# Side-chain replacements in a minibinder against an XkdW family protein

How does a small helical protein cover exposed methionines while also satisfying the charged side chains and backbone groups around them? That is the chemical problem posed by this site on an XkdW family protein from Bacillaceae. All structures and binding effects described here are predicted, and none is measured.

Target sequence: MNIALAIMQLFPNAKPMEDFLVMDEGEGQFIAEWHINAPIPTEEELEKAWEEYLANKSEPKPTPEEIIENLEQENEQLKEKIELIQQALDDLILSGGGL

Starting binder, 94 residues: SKKKYLKAIIFNLIELIEQVDKGEFVTELEPDFAESLIEKLLELSNSDEIIRVKKEFIEFAAKPDEPNKKRKRIFMNILKKLLILAIKALKKES

Here is the predicted structure of the unmutated complex.
């Protein structure tokens, strides 16, 4: 759980570093400063807000444009791999297979 | 103190990078979080390098309709640059 994002889910207008401060000094996250004109959320309220953040982070299926872009990226990555393999084979052949 | 807030920026950037990396797309809250971190970093360490990263962030934020994987890649690059700059700023305070 990220406490700062959970707070932002509860208070969408709150600005981290200004309206509150979350830190971790080696023993876990804690609210170091609180300047929001509301009670500090309970652990239960923070946990519920975090679950809502995760639910909102689950976007619907990718758009057709995203599918096309992913396929284009995969094709480009494959082309780059093929070019690297071909270059390595060419170098091996030119070097007589001993280098 | 300035040192306290720089350490907090670094911690929050590391956490934000982790959350963005785990997700398939950049949510609306994550750029808002990054904006607050950028503004605080500029307040504490006003450098041309940080200003250039803020300009990259503004350009990123202006294109919400780009494919999710491209947006995630660009946003992750911005966050990593900010982390490096925040660490540099902290070292100057020692």
């Amino acid at each position: 759980m990220n406490i700062a994002l959970a707070i932002m889910q509860l208070f969408p207008n709150a600005k981290p570093m200004e309206d509150f401060l979350v830190m971790d000094e080696g023993e876990g996250q804690f609210i170091a400063e609180w300047h929001i004109n509301a009670p500090i959320p309970t652990e239960e309220e923070l946990e519920k807000a975090w679950e809502e953040y995760l639910a909102n982070k689950s976007e619907p299926k990718p758009t057709p444009e995203e599918i096309i872009e992913n396929l284009e990226q995969e094709n480009e990555q494959l082309k780059e791999k093929i070019e690297l393999i071909q270059q390595a084979l060419d170098d091996l052949i030119l070097s007589g297979g001993g280098l | 103190s300035k040192k306290k807030y720089l350490k907090a920026i670094i911690f929050n950037l590391i956490e934000l990078i982790e959350q963005v990396d785990k997700g398939e797309f950049v949510t609306e809250l994550e750029p808002d979080f990054a904006e607050s971190l950028i503004e605080k970093l500029l307040e504490l360490s006003n450098s041309d390098e940080i200003i250039r990263v803020k300009k990259e962030f503004i350009e990123f934020a202006a294109k919400p309709d780009e494919p999710n994987k491209k947006r995630k890649r660009i946003f992750m690059n911005i966050l990593k640059k900010l982390l490096i700059l925040a660490i540099k700023a902290l070292k100057k305070e020692s």

Each mutant carries replacements in the binder and is compared with the incumbent, the best design so far.

## Ala8→Gly + Leu37→Asp

Problem: What happens when two nonpolar contacts give way to glycine and an acid?

Solution: The mutant comes out far behind in the prediction, with no reliable pose. In the incumbent, Ala8 rests on target Met23 and Leu37 on target Met17. Glycine tends to loosen helices and aspartate is a poor partner for methionine, so either could be responsible.

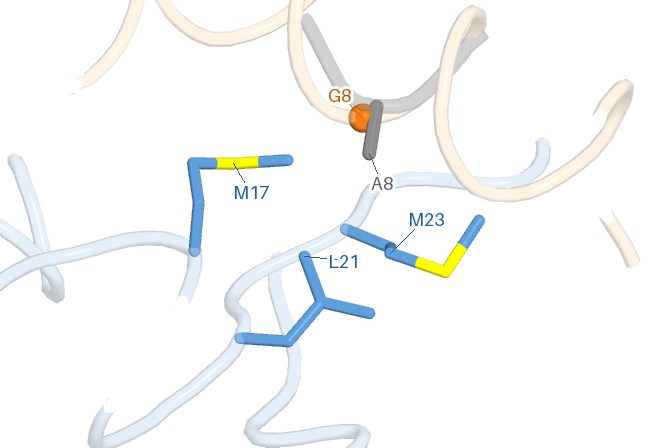
Ala8→Gly, overlaid on the earlier pose near Met17, Leu21 and Met23, with the old side chain gray, the new one orange and target residues blue. Dashes in these pictures mark polar contacts in a single prediction; the description keeps to bonds found in a majority of the models.

## Leu29→Met + Leu37→Lys

Problem: Can longer, flexible side chains stand in for these leucines?

Solution: The predicted effect is strongly negative, and the binder's placement becomes uncertain. The original Leu29 lies against target Met8 and Gln9. Methionine preserves its nonpolar character, so the charge introduced beside target Met17 at position 37 is the likelier cause.

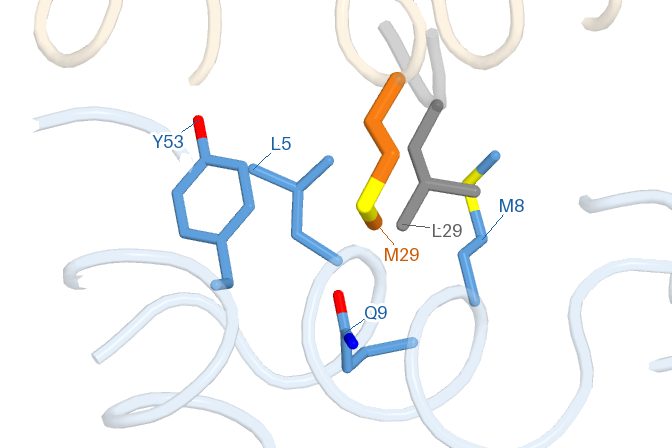
Leu29→Met beside target Leu5, Met8, Gln9 and Tyr53.

## Gln19→Lys + Ser36→Phe

Problem: How do a positive charge in the first helix and a ring in the second fare?

Solution: This mutant falls far behind in the prediction and finds no convincing pose. The incumbent's Gln19 meets target Leu5 and Trp50, while Ser36 touches target Pro16. Lysine may be repelled by nearby target Lys57, though the ring's share cannot be separated.

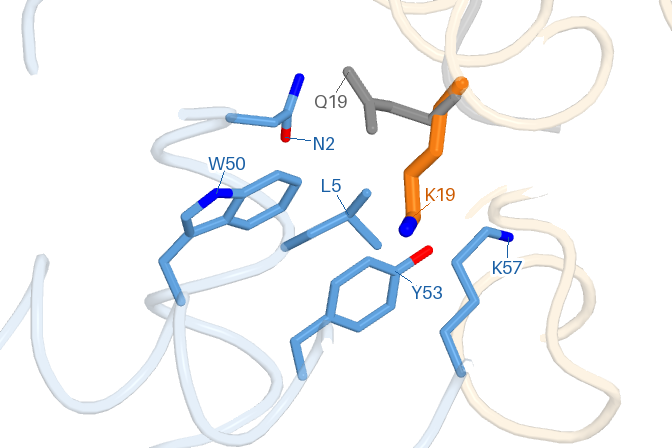
Gln19→Lys, overlaid on the earlier pose near target Leu5, Trp50 and Lys57.

## Asn12→Gly + Val20→Gly

Problem: What follows from removing two side chains in the first helix?

Solution: The predicted effect is negative. Asn12's hydrogen bond to the backbone of target Val22 disappears, as does Val20's slight touch on target Lys57. The binder shifts, making new contacts but pulling Ala8 off target Met23 and Phe11 off Val22. The lost bond and a floppier helix may both contribute.

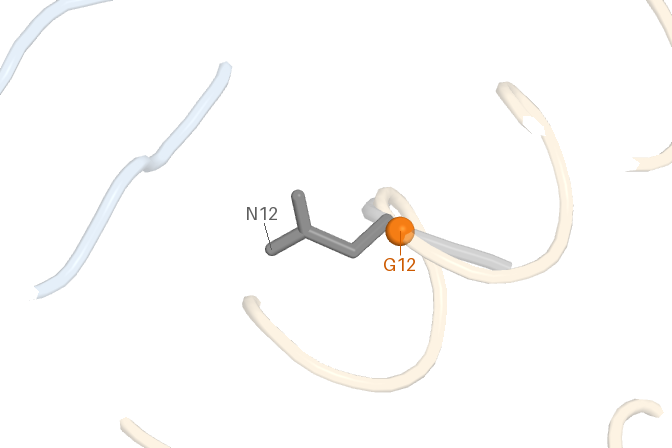
Asn12→Gly, with the old binder overlaid on the new pose and no target residue close enough to draw.

## Gln19→Glu + Pro67→Thr

Problem: Does an acid at position 19, together with a loop replacement, make a difference?

Solution: The prediction is essentially level. Glu19 keeps the packing on target Leu5 and Trp50 and adds a salt bridge and backbone hydrogen bond with Lys57. However, binder Glu15 loses its bond to target Asn2, perhaps offsetting the gain. Neither residue at position 67 holds a steady target contact.

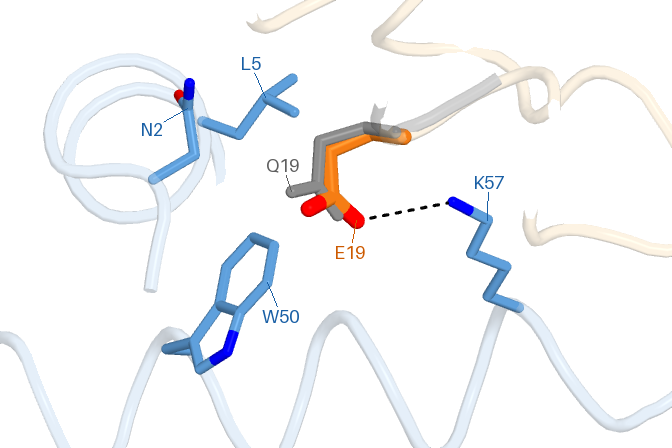
Gln19→Glu among target Asn2, Leu5, Trp50 and Lys57.

## Ala8→Glu + Phe25→Tyr

Problem: What do an added carboxylate and hydroxyl do to the interface?

Solution: They put the mutant far behind in the prediction. Glu8 still touches target Met23 and bonds to the Asp24 backbone. Tyr25 trades phenylalanine's packing along target Lys57 to Glu59 for Pro60 and a bond to the Asn56 backbone. The pose shifts, and binder Lys4 and Tyr5 both release target Glu33, a loss the new bonds apparently cannot repay.

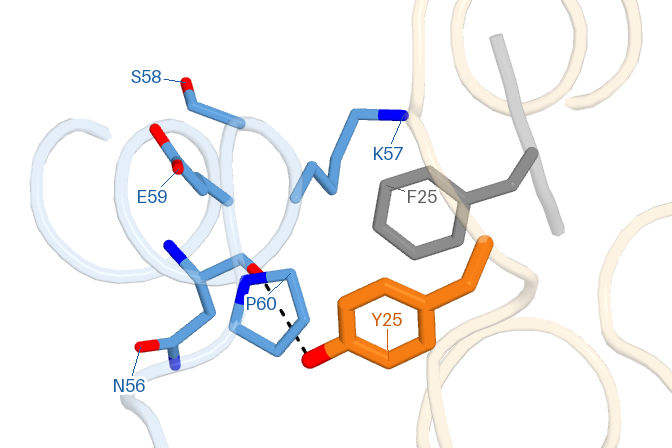
Phe25→Tyr along target Asn56 to Pro60.

## Ile9→Thr + Asp32→Gln

Problem: How does the design respond to a smaller residue at 9 and a neutral one at 32?

Solution: It comes out ahead in the prediction and becomes the incumbent. Thr9 only grazes target Met17, where isoleucine packed against it. Gln32 brushes target Pro12 as well as Met8, and binder Phe25 gains contact with target Pro60. These small changes explain little, although glutamine generally suits a helix better than aspartate.

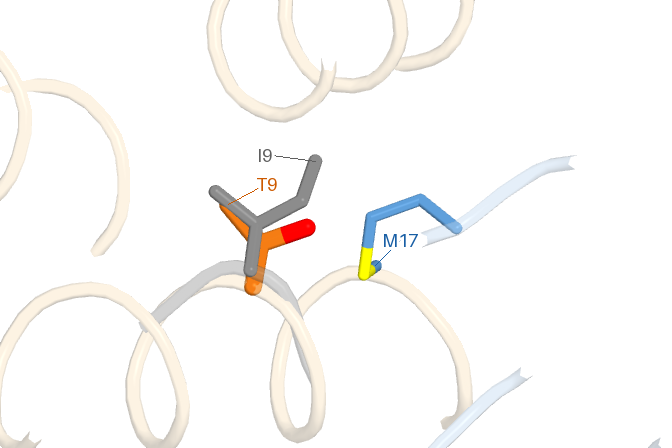
Ile9→Thr beside target Met17.

## Lys3→Ile + Phe75→Leu

Problem: Do positions without steady target contacts matter?

Solution: The predicted effect is positive, so this mutant takes over, retaining Thr9 and Gln32. Neither new side chain engages the target. Elsewhere, binder Asn12 settles against target Met17 and Phe25 forms a backbone-to-backbone bond with target Lys57, while binder Glu30 loses its salt bridge to that lysine. The benefit may be indirect, through the binder's own fold.

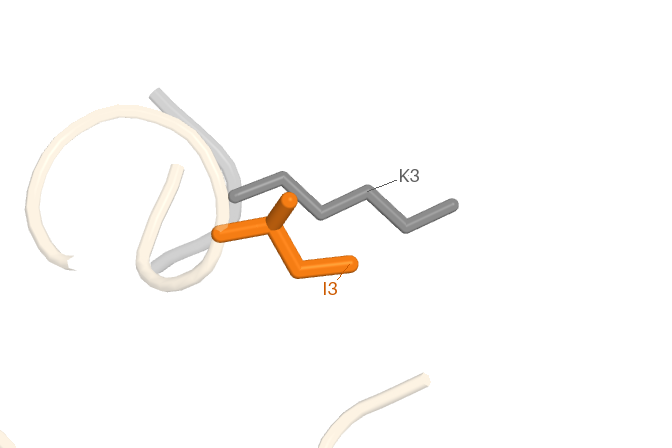
Lys3→Ile, with no target residue near enough to show.

## Asn12→Ile + Lys40→Ile

Problem: What if both these neighbors of target Met17 become isoleucine?

Solution: The mutant lands far behind in the prediction, without a dependable pose. Both original side chains already pack on Met17, and Asn12 also bonds to the backbone of target Val22. Isoleucine's side chain cannot make that bond, a plausible cost, though losing Lys40 may matter too.

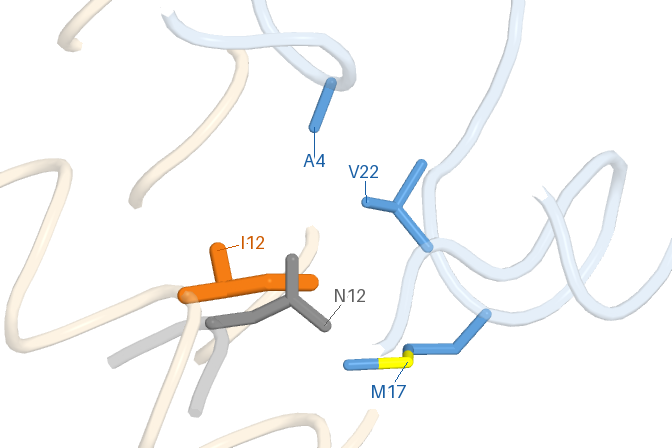
Asn12→Ile near target Ala4, Met17 and Val22.

## Phe25→His + Ser36→Trp

Problem: How do an imidazole in the loop and an indole on the second helix compare?

Solution: The prediction shows no real change, and the incumbent stays. His25 keeps the packing on target Lys57 and Glu59 and bonds to their backbones and that of Asn56. Trp36 extends from target Pro16 to Lys15 and Glu18, and binder Lys40 pairs with that glutamate. Bulk can evidently fit at position 36, but the extra contacts bring no net gain.

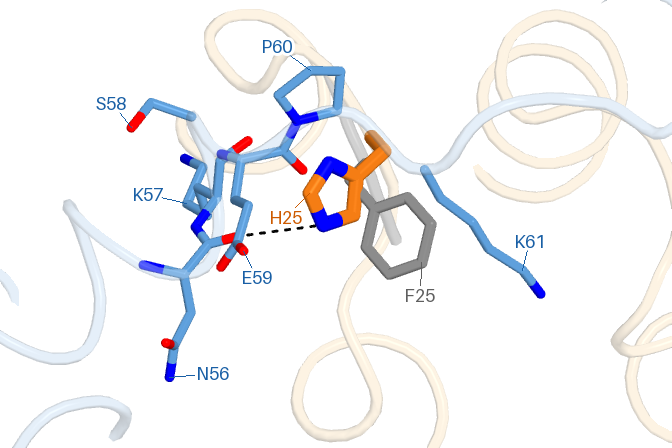
Phe25→His along target Asn56 to Lys61.

## Gln19→Glu + Phe33→His

Problem: What happens when Glu19 is paired with a polar ring at 33?

Solution: This combination comes out behind in the prediction. Glu19 again forms a salt bridge with target Lys57, and His33 keeps phenylalanine's target neighbors Ala4, Leu5, Met8 and Pro16. Binder Asn12 loses target Met17, and Glu15 loses target Asn2. Since Glu19 appeared in a level mutant earlier, suspicion falls on histidine, which suits this nonpolar patch poorly.

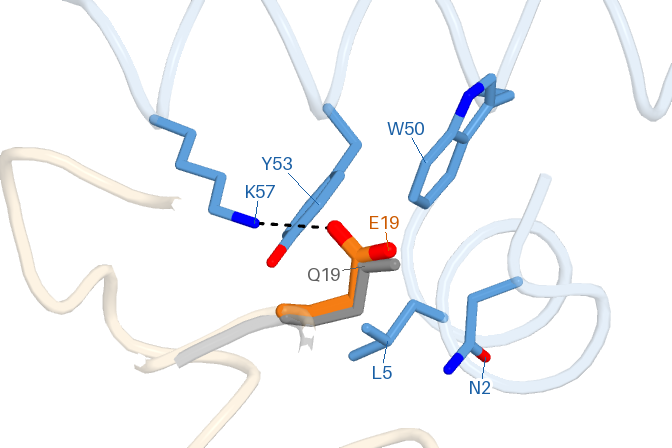
Gln19→Glu near target Leu5, Trp50, Tyr53 and Lys57.

## Glu15→Thr + Gln32→Met

Problem: Can a short hydroxyl and a thioether take over from these polar residues?

Solution: The effect is negative in the prediction. Glu15 bonds to target Asn2 and Gln29, whereas Thr15 reaches only Asn2. Met32, like glutamine, merely skims target Met8 and Pro12. The shorter reach at 15 is a plausible cause, although contacts with target Lys57 also rearrange.

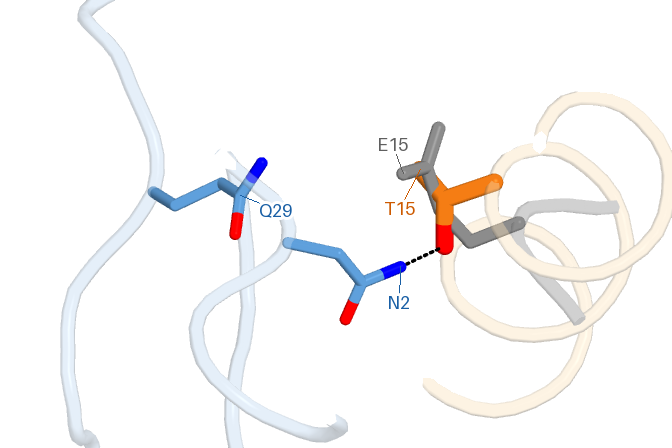
Glu15→Thr beside target Asn2 and Gln29.

## Tyr5→Gln + Gln32→Ser

Problem: What does shrinking both side chains do?

Solution: The mutant ends up behind in the prediction. Tyr5 packs on target Leu21 and Glu33 and hydrogen-bonds to the latter, while Gln5 hardly reaches either. Binder Lys4 also loses its salt bridge to Glu33, suggesting that the ring helps organize this corner. Ser32 gives up only a faint contact with target Pro12.

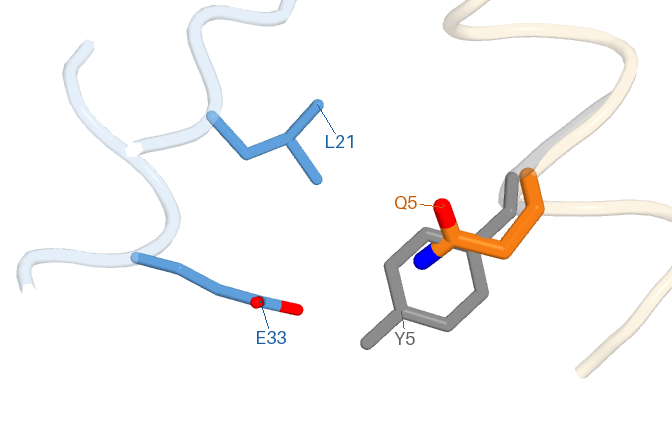
Tyr5→Gln beside target Leu21 and Glu33.

## Ala8→Met + Gln32→Phe

Problem: What about larger nonpolar side chains at 8 and 32?

Solution: The predicted effect is large and negative. Met8 in the binder touches the same target residues as alanine, Leu21 and Met23, while Phe32 spreads over target Met8 and Asn13 to Lys15. Binder Glu30 regains its salt bridge to target Lys57, but Lys4 loses its own to target Glu33. Crowding at position 8 is one possible explanation.

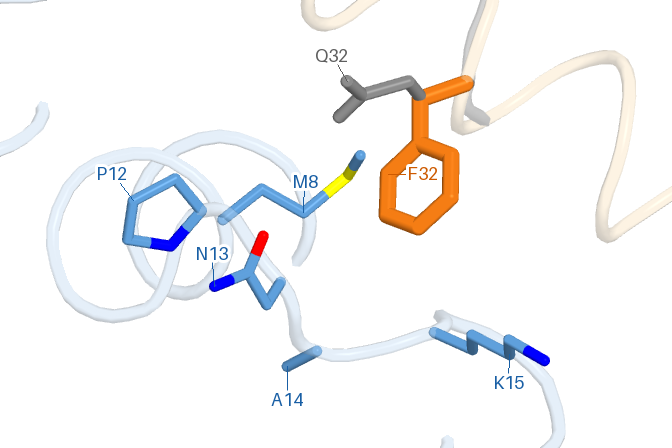
Gln32→Phe against target Met8 and Pro12 to Lys15.

## Phe25→Met + Lys69→His

Problem: How does a flexible chain at 25 fare alongside histidine in the fourth helix?

Solution: The two designs are about even in the prediction, so the incumbent remains. Met25 preserves the backbone bond to target Lys57 and the packing on Lys57 and Glu59, suggesting that a ring is optional. Position 69 makes no lasting target contact either way.

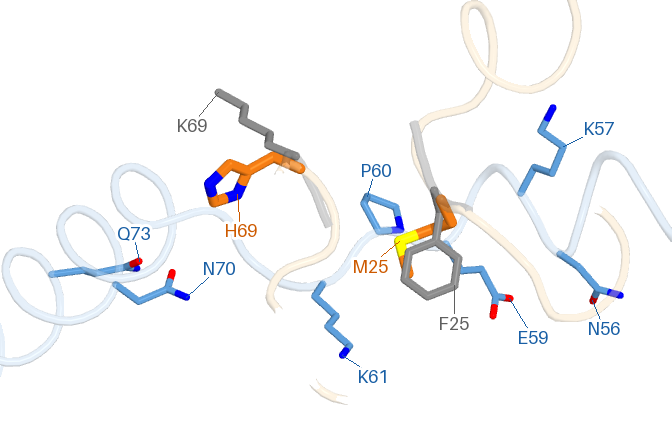
Phe25→Met + Lys69→His, with target Asn56, Lys57, Glu59 to Lys61, Asn70 and Gln73.

## Lys4→Asn + Glu30→Arg

Problem: What comes of removing one charge and reversing another?

Solution: The prediction puts this mutant far behind. Asn4 loses lysine's salt bridge to target Glu33 and most of its contact with Met23. Arg30 still bonds to target Tyr53 but no longer packs against it. The pose shifts, and binder Gln19, Phe25 and Thr27 all lose contacts with target Lys57, which the arginine may repel.

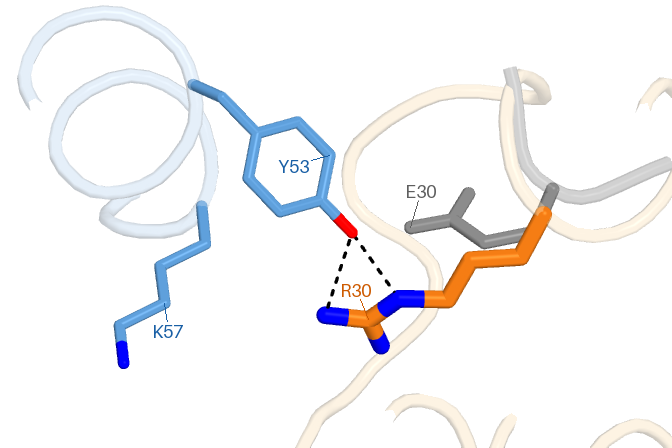
Glu30→Arg near target Tyr53 and Lys57.

## The final design

The best design carries Lys3→Ile + Ile9→Thr + Asp32→Gln + Phe75→Leu. It comes out far ahead of the start in the prediction, with a confidently modelled interface.

Final sequence: SKIKYLKATIFNLIELIEQVDKGEFVTELEPQFAESLIEKLLELSNSDEIIRVKKEFIEFAAKPDEPNKKRKRILMNILKKLLILAIKALKKES

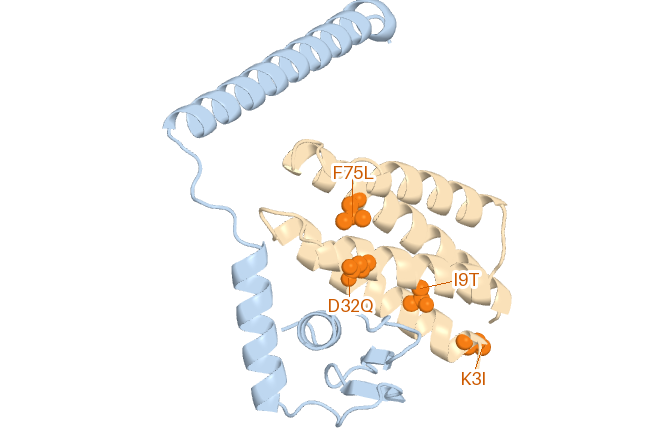
The final complex, with the target pale blue, the binder pale orange and side chains that differ from the start as orange spheres.

## What this target wants

Because replacements came in pairs, preferences at single positions are inferences. The predictions favor nonpolar binder side chains on the target's hydrophobic patches: Phe33 against Ala4, Leu5, Met8 and Pro16, Leu29 against Met8 and Tyr53, Leu37 against Met17, and a small Ala8 against Leu21 and Met23. Binder Phe11, never varied, covers target Val22 to Asp24.

They also favor polar groups of the right reach. Binder Lys4 and Tyr5 hold target Glu33, Asn12 bonds to the target's Val22 backbone, and Glu15 spans target Asn2 and Gln29. Near target Tyr53 and Lys57, glutamine or glutamate suits binder position 19, and glutamate suits 30. Binder positions 25 and 36 tolerate some variety, while the gains come from the fringe of the interface and beyond it.

The predictions argue against charge at binder position 37, positive residues near target Lys57, glycine in the first helix, larger side chains at binder position 8, and extra contacts that cost the hold on target Glu33.